# Design review: a minibinder against DNAJC24

The target is DNAJC24 isoform 5 from Catarrhini, possibly a single domain of it.

Target sequence: MMAVEQMPKKDWYSILGADPSANISDLKQKYQKLILMYHPDKQSTDVPAGTVEECVQKFIEIDQAWKILGNEETKREYDLQRCGS

Starting binder sequence: QQKEQDDEEDQQEEIKEEALTVVFFARQLIRKLRKNKGNVSEKDKKIVKSLYEKAKEFYAKIIENGNPGDAKKKLEDILEELKEFIKELESD

Backbone model:
Amino acid sequence: MMAVEQMPKKDWYSILGADPSANISDLKQKYQKLILMYHPDKQSTDVPAGTVEECVQKFIEIDQAWKILGNEETKREYDLQRCGS
Amino acid sequence: QQKEQDDEEDQQEEIKEEALTVVFFARQLIRKLRKNKGNVSEKDKKIVKSLYEKAKEFYAKIIENGNPGDAKKKLEDILEELKEFIKELESD
């Protein structure tokens, strides 16, 4: 682990609620479960705990995490940066 | 080859669901902020703009897929609504 200026408080694995050792199939399931949690077709009477603004922010973060972790090449690059090797 | 086609179908379906989620959030956010039009913070304006940029990303993906379904029209409608709402927020 290198000392960088400031890494995000959460890494992309924690944003998806996944173990860093998870494979892409597991990460996809985590991502889909999170997206469904916010999807209107579930007929949820309310968004979880937060305001609409907070839910939008989390959705953007979840999408960004999946952009990185949902592709083998970008995931590999991210994992290398995390280890500092 | 067959695995590659299956992956493309999964990706197209995922993009459609993401687009519908963006449309839902945009509608809710605009509705809420219009009710409090005089009290929209700079943080909230940035969130609206970030969602607009995200919607543009998903729209680009939708039109590239060749079978966008309802998601294309809904994204077009919401992009137009977001653009107009941002103008409202900035003209104040």
């Amino acid at each position: 682990m290198m000392a960088v200026e400031q890494m995000p408080k959460k890494d992309w694995y924690s944003i998806l609620g996944a173990d860093p050792s998870a494979n892409i199939s597991d990460l996809k399931q985590k991502y889909q479960k999170l997206i469904l949690m916010y999807h209107p077709d579930k007929q949820s009477t309310d968004v979880p705990a937060g305001t609409v603004e907070e839910c939008v922010q989390k959705f953007i973060e979840i999408d960004q995490a999946w952009k990185i972790l949902g592709n083998e090449e970008t995931k590999r690059e991210y994992d290398l940066q995390r280890c500092g090797s | 080859q067959q695995k590659e086609q299956d992956d493309e179908e999964d990706q197209q379906e995922e993009i459609k669901e993401e687009a519908l989620t963006v449309v839902f959030f945009a509608r809710q956010l605009i509705r809420k902020l219009r009710k409090n039009k005089g009290n929209v913070s700079e943080k909230d304006k940035k969130i609206v703009k970030s969602l607009y940029e995200k919607a543009k990303e998903f729209y680009a993906k939708i039109i590239e897929n060749g079978n966008p379904g309802d998601a294309k029209k809904k994204l077009e409608d919401i992009l137009e609504e977001l653009k107009e709402f941002i103008k409202e927020l900035e003209s104040d």

Every complex described here is a computed model, and every binding outcome is a prediction rather than a measurement.

## Design 1

With p.Glu17Thr, p.Val22Leu and p.Glu57Tyr, the binder underperforms the starting baseline in silico. In that baseline, binder Glu17 grazes target Leu36 and His39, and binder Val22 rests against target Phe59. Binder Glu57 forms a salt bridge with target Lys67, which tyrosine cannot reproduce. That loss may matter, but the variant cannot be placed reliably on the target, so its contacts are unknown.

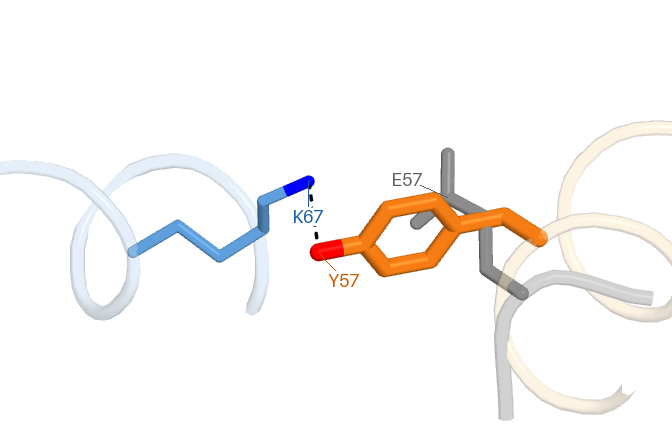
The p.Glu57Tyr substitution is shown near target Lys67, with the old side chain gray, the new one orange and the target residue blue. Dashes in these pictures mark polar contacts in a single prediction; the text counts only contacts that most of the models share.

## Design 2

Combining p.Leu20Ser, p.Thr21Asn, p.Phe25Met and p.Glu57Trp gives a design that greatly underperforms in silico, leaving the baseline unchanged. Binder Thr21 and Phe25, both on helix 1, originally lie against target Phe59. The more polar asparagine may suit that aromatic ring poorly, and tryptophan removes the charge that paired with target Lys67. No dependable model of the complex is available to check either idea.

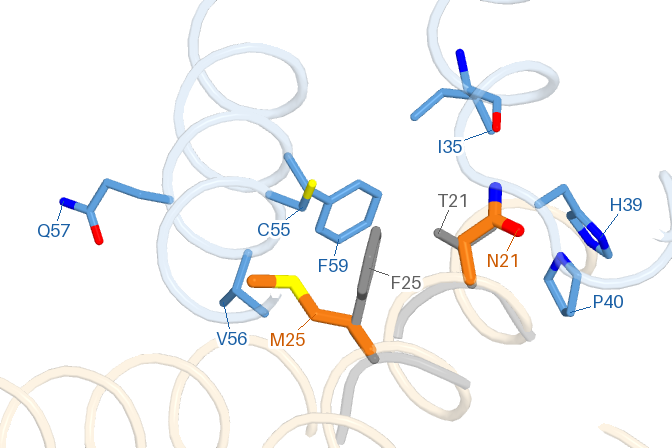
The variant's p.Phe25Met and p.Thr21Asn are overlaid on the baseline pose, near target Ile35, His39, Val56 and Phe59.

## Design 3

The helix 1 substitutions p.Glu17Leu, p.Phe24His and p.Phe25Leu outperform the baseline in silico by a wide margin, and all are carried forward. Where glutamate only skimmed the surface, binder Leu17 packs against target Ile35, Leu36 and His39, a largely nonpolar patch suited to an aliphatic side chain. Binder His24 keeps the contact with target Pro40. Binder Leu25 retains target Phe59 but gives up Tyr38, Cys55 and Val56. The new packing at position 17 is a plausible contributor, although the three changes are not separated.

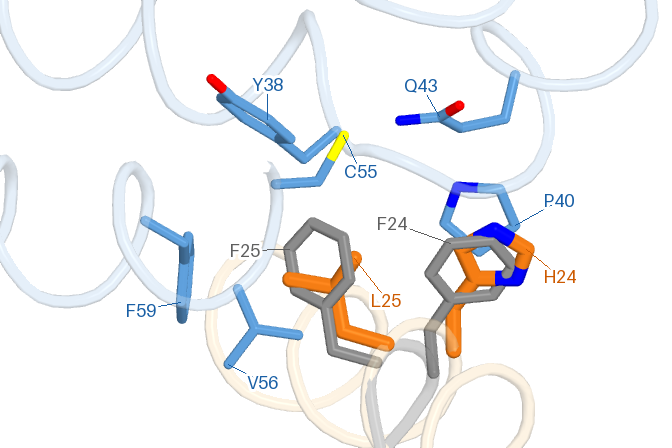
The p.Phe25Leu and p.Phe24His substitutions appear with target Tyr38, Pro40, Val56 and Phe59.

## Design 4

Adding p.Gln2Asn, p.Thr21Ile and p.Lys54Leu produces a design that outperforms the baseline in silico and replaces it. Binder Ile21 keeps threonine's branched shape without the hydroxyl, and reaches target Ile35 as well as Tyr38 and Phe59. On helix 2, binder Leu54 trades lysine's salt bridge to target Asp63 for packing across target Phe59, Ile60 and Asp63. It also removes a positive charge near target Lys67. Better hydrophobic coverage around target Phe59 may explain the gain, even though binder Val22 loses touch with that ring. Binder position 2 makes no lasting contact.

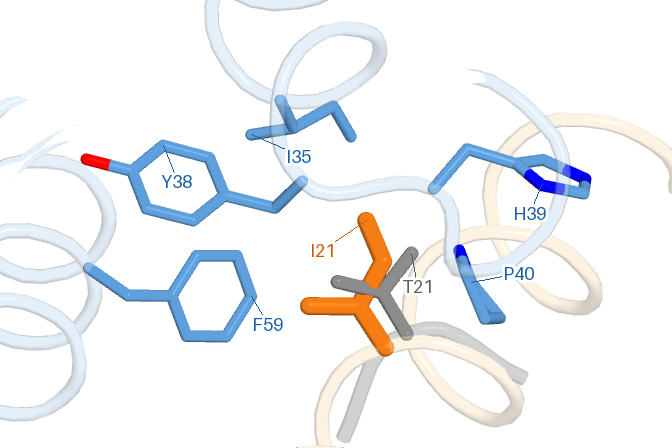
The p.Thr21Ile substitution is drawn among target Ile35, Tyr38, His39 and Phe59.

## Design 5

This design carries p.Lys3His, p.Glu18Gln and p.Asp44Gln and roughly matches the baseline in silico, so it is not adopted. Binder Gln18 preserves the hydrogen bond to target Tyr31 but not the packing. Binder Gln44 replaces a like-charge pairing with target Glu53 by a hydrogen bond and packing, which looks favorable yet brings no net gain in this combination. Binder position 3 stays off the interface.

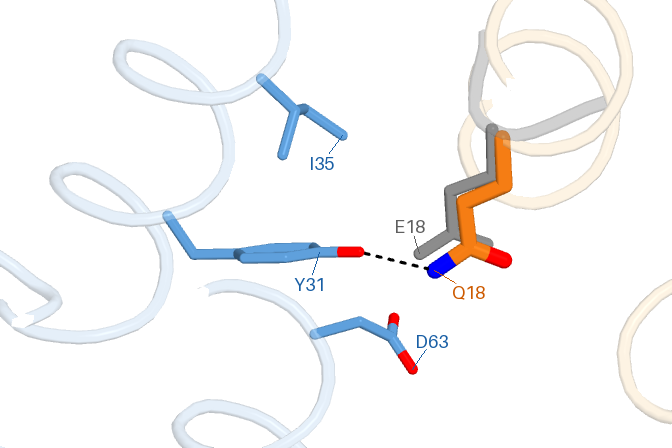
The p.Glu18Gln substitution is shown beside target Tyr31, Ile35 and Asp63.

## Design 6

Together, p.Ile15Val, p.Glu18Gln, p.His24Tyr and p.Leu51Ile perform about level with the baseline in silico and are left behind. The contacts change little: binder Gln18 still hydrogen-bonds to target Tyr31, binder Tyr24 covers target Pro40, and binder Ile51 meets target Val56. Binder position 15 has no consistent partner. These sites appear to tolerate replacements that preserve their main interaction.

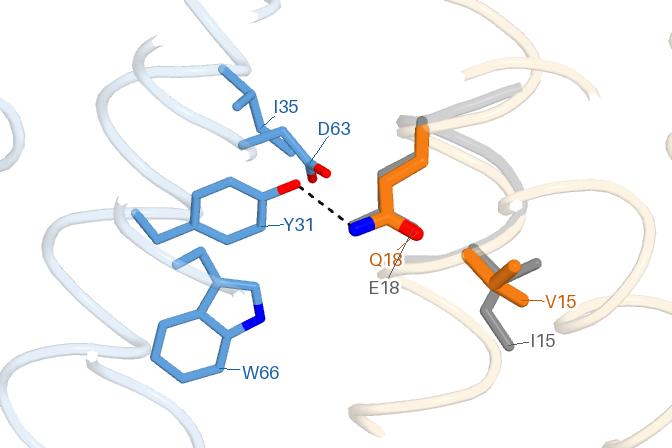
The p.Glu18Gln and p.Ile15Val substitutions appear with target Tyr31, Ile35, Asp63 and Trp66.

## Design 7

A design with p.Leu17His, p.Leu25Ile, p.Lys43Ser and p.Ile47Leu underperforms in silico, and the baseline stands. Binder His17 keeps target His39 but loses Ile35 and Leu36, while binder Phe58 loses target Phe59. Binder Ile25 retains leucine's partners, and binder Ser43 drops only a glancing contact. Binder Leu47 adds target Glu53 and Gln57, but packing on these polar residues may not compensate for the lost hydrophobic contacts.

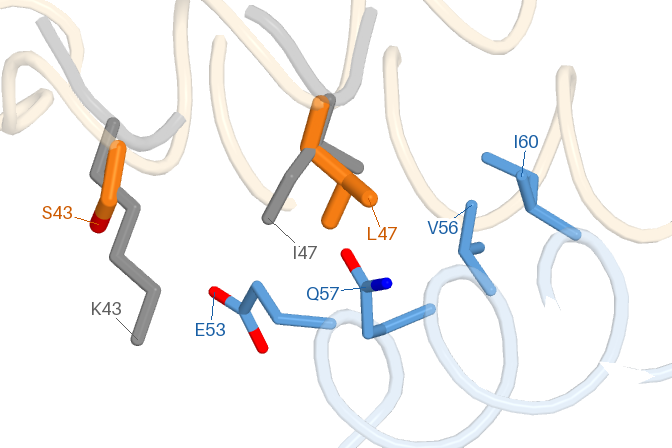
The p.Ile47Leu and p.Lys43Ser substitutions are drawn with target Glu53, Val56, Gln57 and Ile60.

## Design 8

The set p.Glu14Asp, p.Leu25Met and p.Asp44Tyr underperforms the baseline in silico and is dropped. The shorter binder Asp14 keeps its hydrogen bond to target Gln32 but no longer reaches target Tyr31. Binder Met25 adds target Tyr38 and Cys55, and binder Tyr44 hydrogen-bonds to target Glu53. Nearby, however, binder Leu29 and Lys32 lose target Val56 and Val52, respectively. The larger side chains may gain contacts at their neighbors' expense.

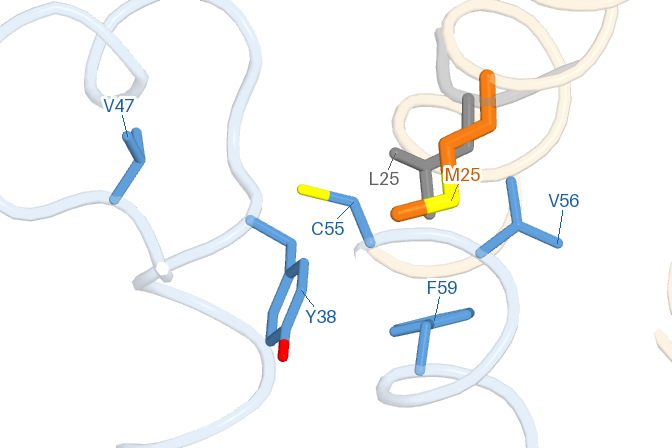
The p.Leu25Met substitution is shown among target Tyr38, Cys55, Val56 and Phe59.

## Design 9

Introducing p.Asp10Leu, p.Leu25Ile and p.Phe58Asp makes the binder underperform in silico, so none is kept. Binder Phe58 packs against target Phe59 and Asp63, whereas aspartate loses that packing and sets one negative charge near another. This seems the likeliest cost, since binder Ile25 keeps the same partners and binder position 10 touches the target only lightly in either form.

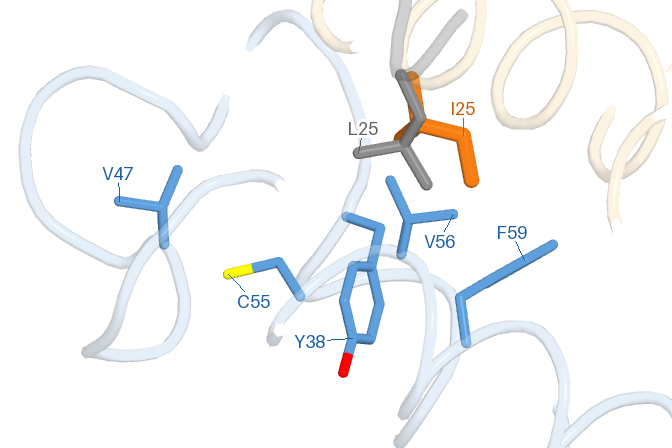
The p.Leu25Ile substitution appears beside target Tyr38, Cys55, Val56 and Phe59.

## Design 10

With p.Leu17Gln, p.Asp44Pro and p.Glu57Asp, the design underperforms in silico and is set aside. Binder Gln17 merely brushes target His39 and loses Ile35 and Leu36, again suggesting that this patch prefers a nonpolar partner. Binder Pro44 contacts target Glu53, though proline may strain helix 2. Binder Asp57 maintains the salt bridge to target Lys67.

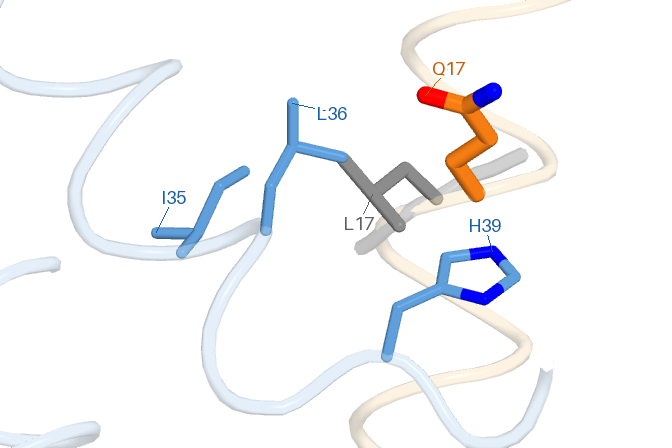
The p.Leu17Gln substitution is drawn with target Ile35, Leu36 and His39.

## Design 11

The combination of p.Ser50Gln, p.Leu54Arg and p.Phe58Val underperforms heavily in silico, and the baseline remains. Binder Ser50 only grazes target Ile60, but binder Leu54 and Phe58 both cover target Phe59. A charged arginine and a small valine could dismantle that cover. The variant has no trustworthy bound pose, so this inference rests on the old contacts alone.

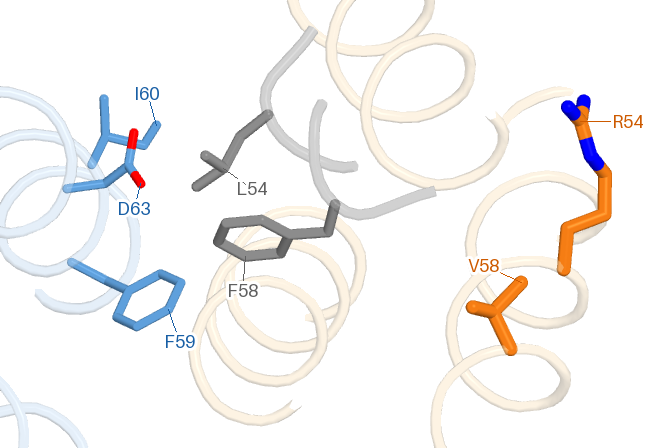
The variant's p.Leu54Arg and p.Phe58Val are superimposed on the baseline pose, beside target Phe59, Ile60 and Asp63.

## Design 12

After p.Leu29Met, p.Asp44Leu and p.Glu57Lys, performance in silico is essentially unchanged, and the baseline is retained. Binder Met29 holds target Val52 and Glu53 but loses Val56, while binder Leu44 meets target Glu53 without a repelling charge. Reversing the charge at binder position 57 switches its salt bridge from target Lys67 to Asp63. Having both partners within reach may let this position accept either sign.

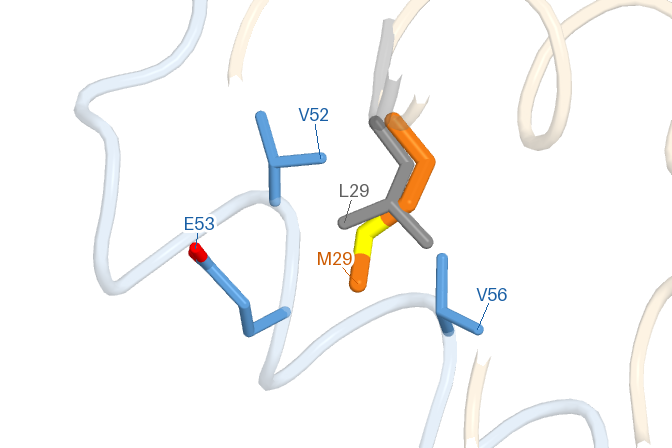
The p.Leu29Met substitution is shown with target Val52, Glu53 and Val56.

## Design 13

Changing helix 1 by p.Leu25Tyr, p.Gln28Ile and p.Leu29Trp yields a design that underperforms in silico and goes no further. Binder Tyr25 gains target Tyr38 and Cys55 but leaves Phe59. Binder Ile28 and Trp29 keep their predecessors' partners, yet binder Lys32 stops packing on target Val52 and Glu53, and binder Ile47 loses target Val56. Two bulky rings a helical turn apart may disturb the surrounding fit.

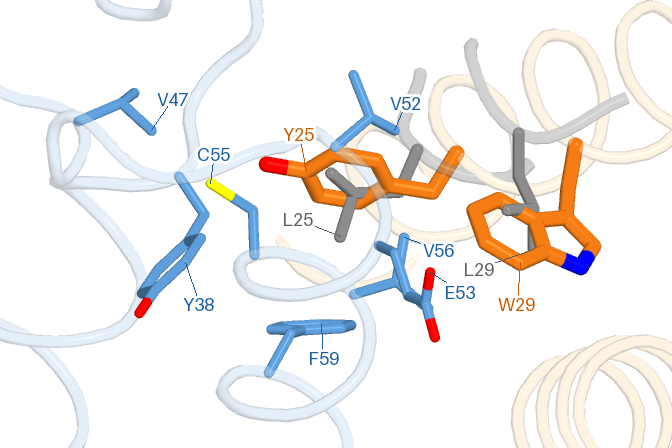
The p.Leu25Tyr and p.Leu29Trp substitutions appear among target Tyr38, Val52, Val56 and Phe59.

## Design 14

The binder bearing p.Leu25Asp, p.Ile47Val and p.Leu54Arg underperforms by a large margin in silico and is discarded. In the baseline, these positions cover the hydrophobic surface formed by target Val56, Phe59 and Ile60. Burying aspartate and arginine there would mean stripping water from charged groups, a probable penalty. The modeled placement is too uncertain to reveal new contacts.

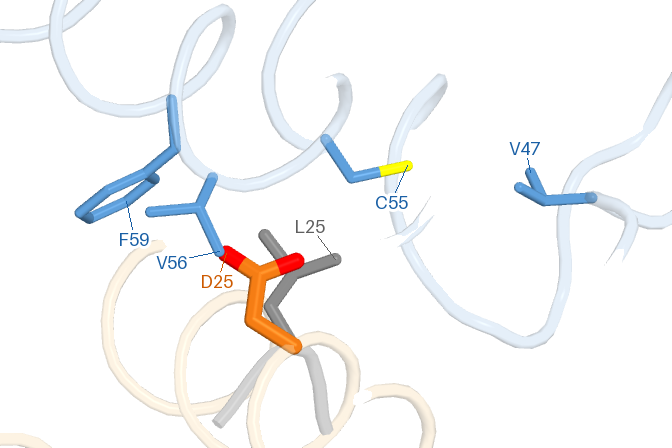
The p.Leu25Asp substitution is drawn near target Val47, Cys55, Val56 and Phe59.

## Design 15

Substitutions p.Glu14Met, p.Ile30Val and p.Glu53Asn leave the binder about on par with the baseline in silico and are not retained. Binder Met14 lies along target Lys28, Tyr31, Gln32 and Trp66 but forfeits glutamate's hydrogen bond to target Gln32. Broader packing may offset the lost polar interaction. Binder positions 30 and 53 have no persistent target contact.

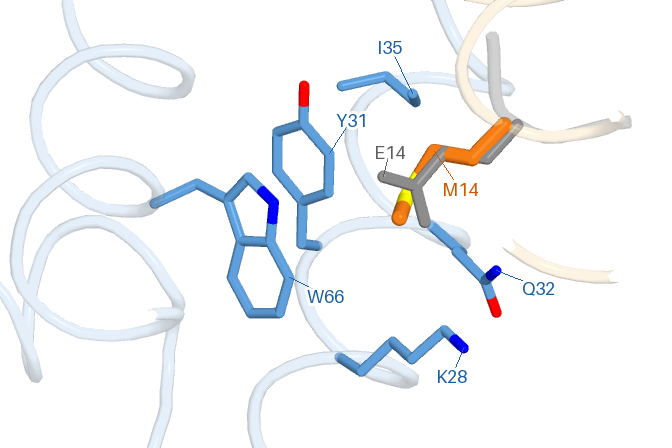
The p.Glu14Met substitution is shown among target Lys28, Tyr31, Gln32 and Trp66.

## Design 16

With p.Lys3His, p.Asp6Leu, p.Leu20Glu and p.Phe58Tyr, the design outperforms in silico and becomes the baseline. Binder Glu20 hydrogen-bonds to and packs against target His39, which leucine hardly reached. Binder Tyr58 keeps an aromatic ring on target Phe59 and adds a hydrogen bond to target Asp63, a natural acceptor for its hydroxyl. Elsewhere, binder Ile21 gains target His39 and binder Leu17 loses target Ile35. Binder His3 and Leu6 make no steady contact, so the new hydrogen bonds are the likeliest explanation, though neither is tested alone.

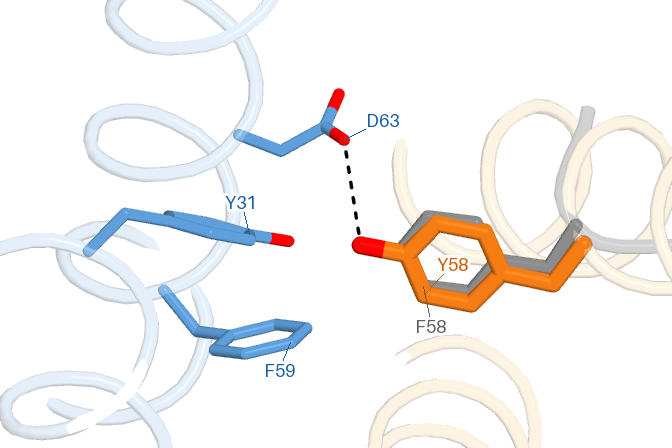
The p.Phe58Tyr substitution appears with target Tyr31, Phe59 and Asp63.

## Design 17

Applying p.Asp10Pro, p.Glu14Arg, p.Glu18Asp and p.Glu20Arg causes the design to underperform severely in silico, so the baseline holds. Binder Pro10 loses a salt bridge to target Lys28 and a hydrogen bond to target Gln32, and may distort helix 1. Binder Arg14 and Arg20 lose the hydrogen bonds to target Gln32 and His39, respectively. Binder Asp18 still bonds to target Tyr31 but no longer packs against it. The decline probably reflects cumulative damage to this polar network.

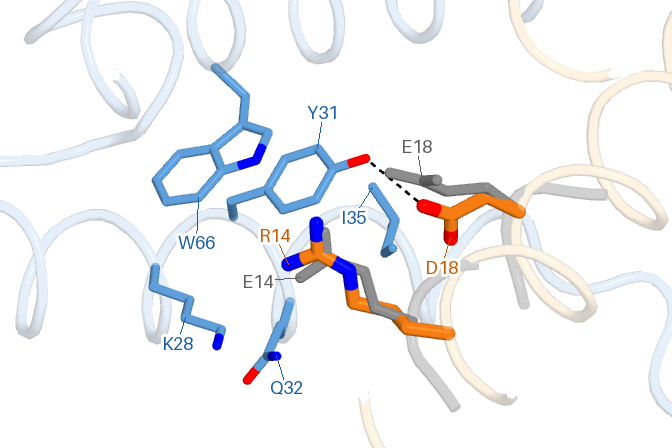
The p.Glu14Arg and p.Glu18Asp substitutions are drawn with target Lys28, Tyr31, Gln32 and Trp66.

## Design 18

A design combining p.Leu17Glu, p.Leu25Ile, p.Leu29Ile and p.Asp44Leu greatly underperforms the baseline in silico and is not kept. Binder Glu17 loses target Leu36, consistent with the other polar residues tried there. Binder Ile25 keeps its partners, binder Ile29 loses target Glu53, and binder Leu44 scarcely reaches that same residue. Binder Asp10 also loses its bonds to target Lys28 and Gln32, although binder Glu14 takes over the salt bridge. Charge at position 17 is a plausible cause, but the contacts do not fully explain the size of the drop.

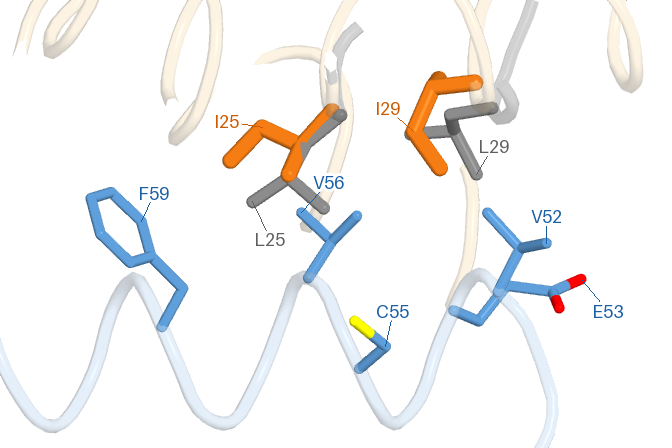
The p.Leu29Ile and p.Leu25Ile substitutions are shown beside target Val52, Glu53, Val56 and Phe59.

## The resulting binder

Design 16 is the best overall and far outperforms the starting binder in silico. It accumulates the substitutions of designs 3, 4 and 16, and its interface is predicted with confidence.

Final binder sequence: QNHEQLDEEDQQEEIKLEAEIVVHLARQLIRKLRKNKGNVSEKDKKIVKSLYELAKEYYAKIIENGNPGDAKKKLEDILEELKEFIKELESD

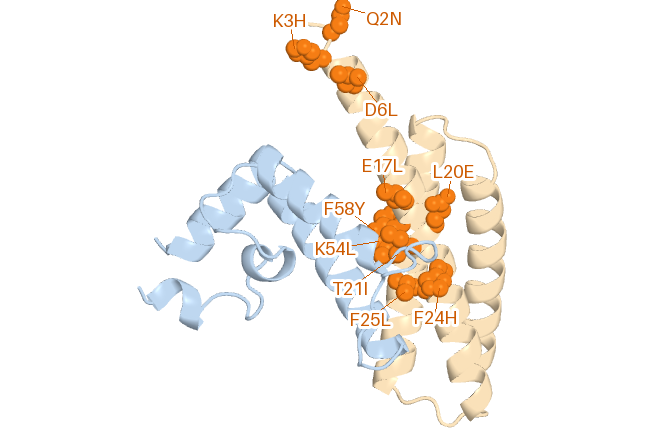
The whole final complex is shown with the target pale blue, the binder pale orange and side chains that differ from the start as orange spheres.

## What this target wants from a binder

The predictions favor a hydrophobic center around target Phe59, supplied by binder Ile21 and Leu25 on helix 1 and Leu54 and Tyr58 on helix 2. Aliphatic side chains suit the first three, while position 58 appears to want a ring, preferably one that also hydrogen-bonds to target Asp63. Binder Leu17 extends this surface toward target Leu36 and His39, and binder Leu29, Ile47 and Leu51 cover target Val56.

Around that center, the models favor complementary polar groups. Binder Asp10, Glu14, Glu18 and Glu20 engage target Lys28, Gln32, Tyr31 and His39, and binder Lys32 pairs with target Glu53. There appears to be latitude in the binder for methionine at 14, glutamine at 18, tyrosine at 24 and either charge at 57. No design that removes the like charge at binder position 44 comes out ahead.

Because substitutions always come in groups, the cautions are inferences. The predictions disfavor polar residues at binder position 17, charges at 25 or 54, loss of the ring at 58, paired bulky aromatics at 25 and 29, prolines within the helices, and arginines along the acidic stretch of helix 1.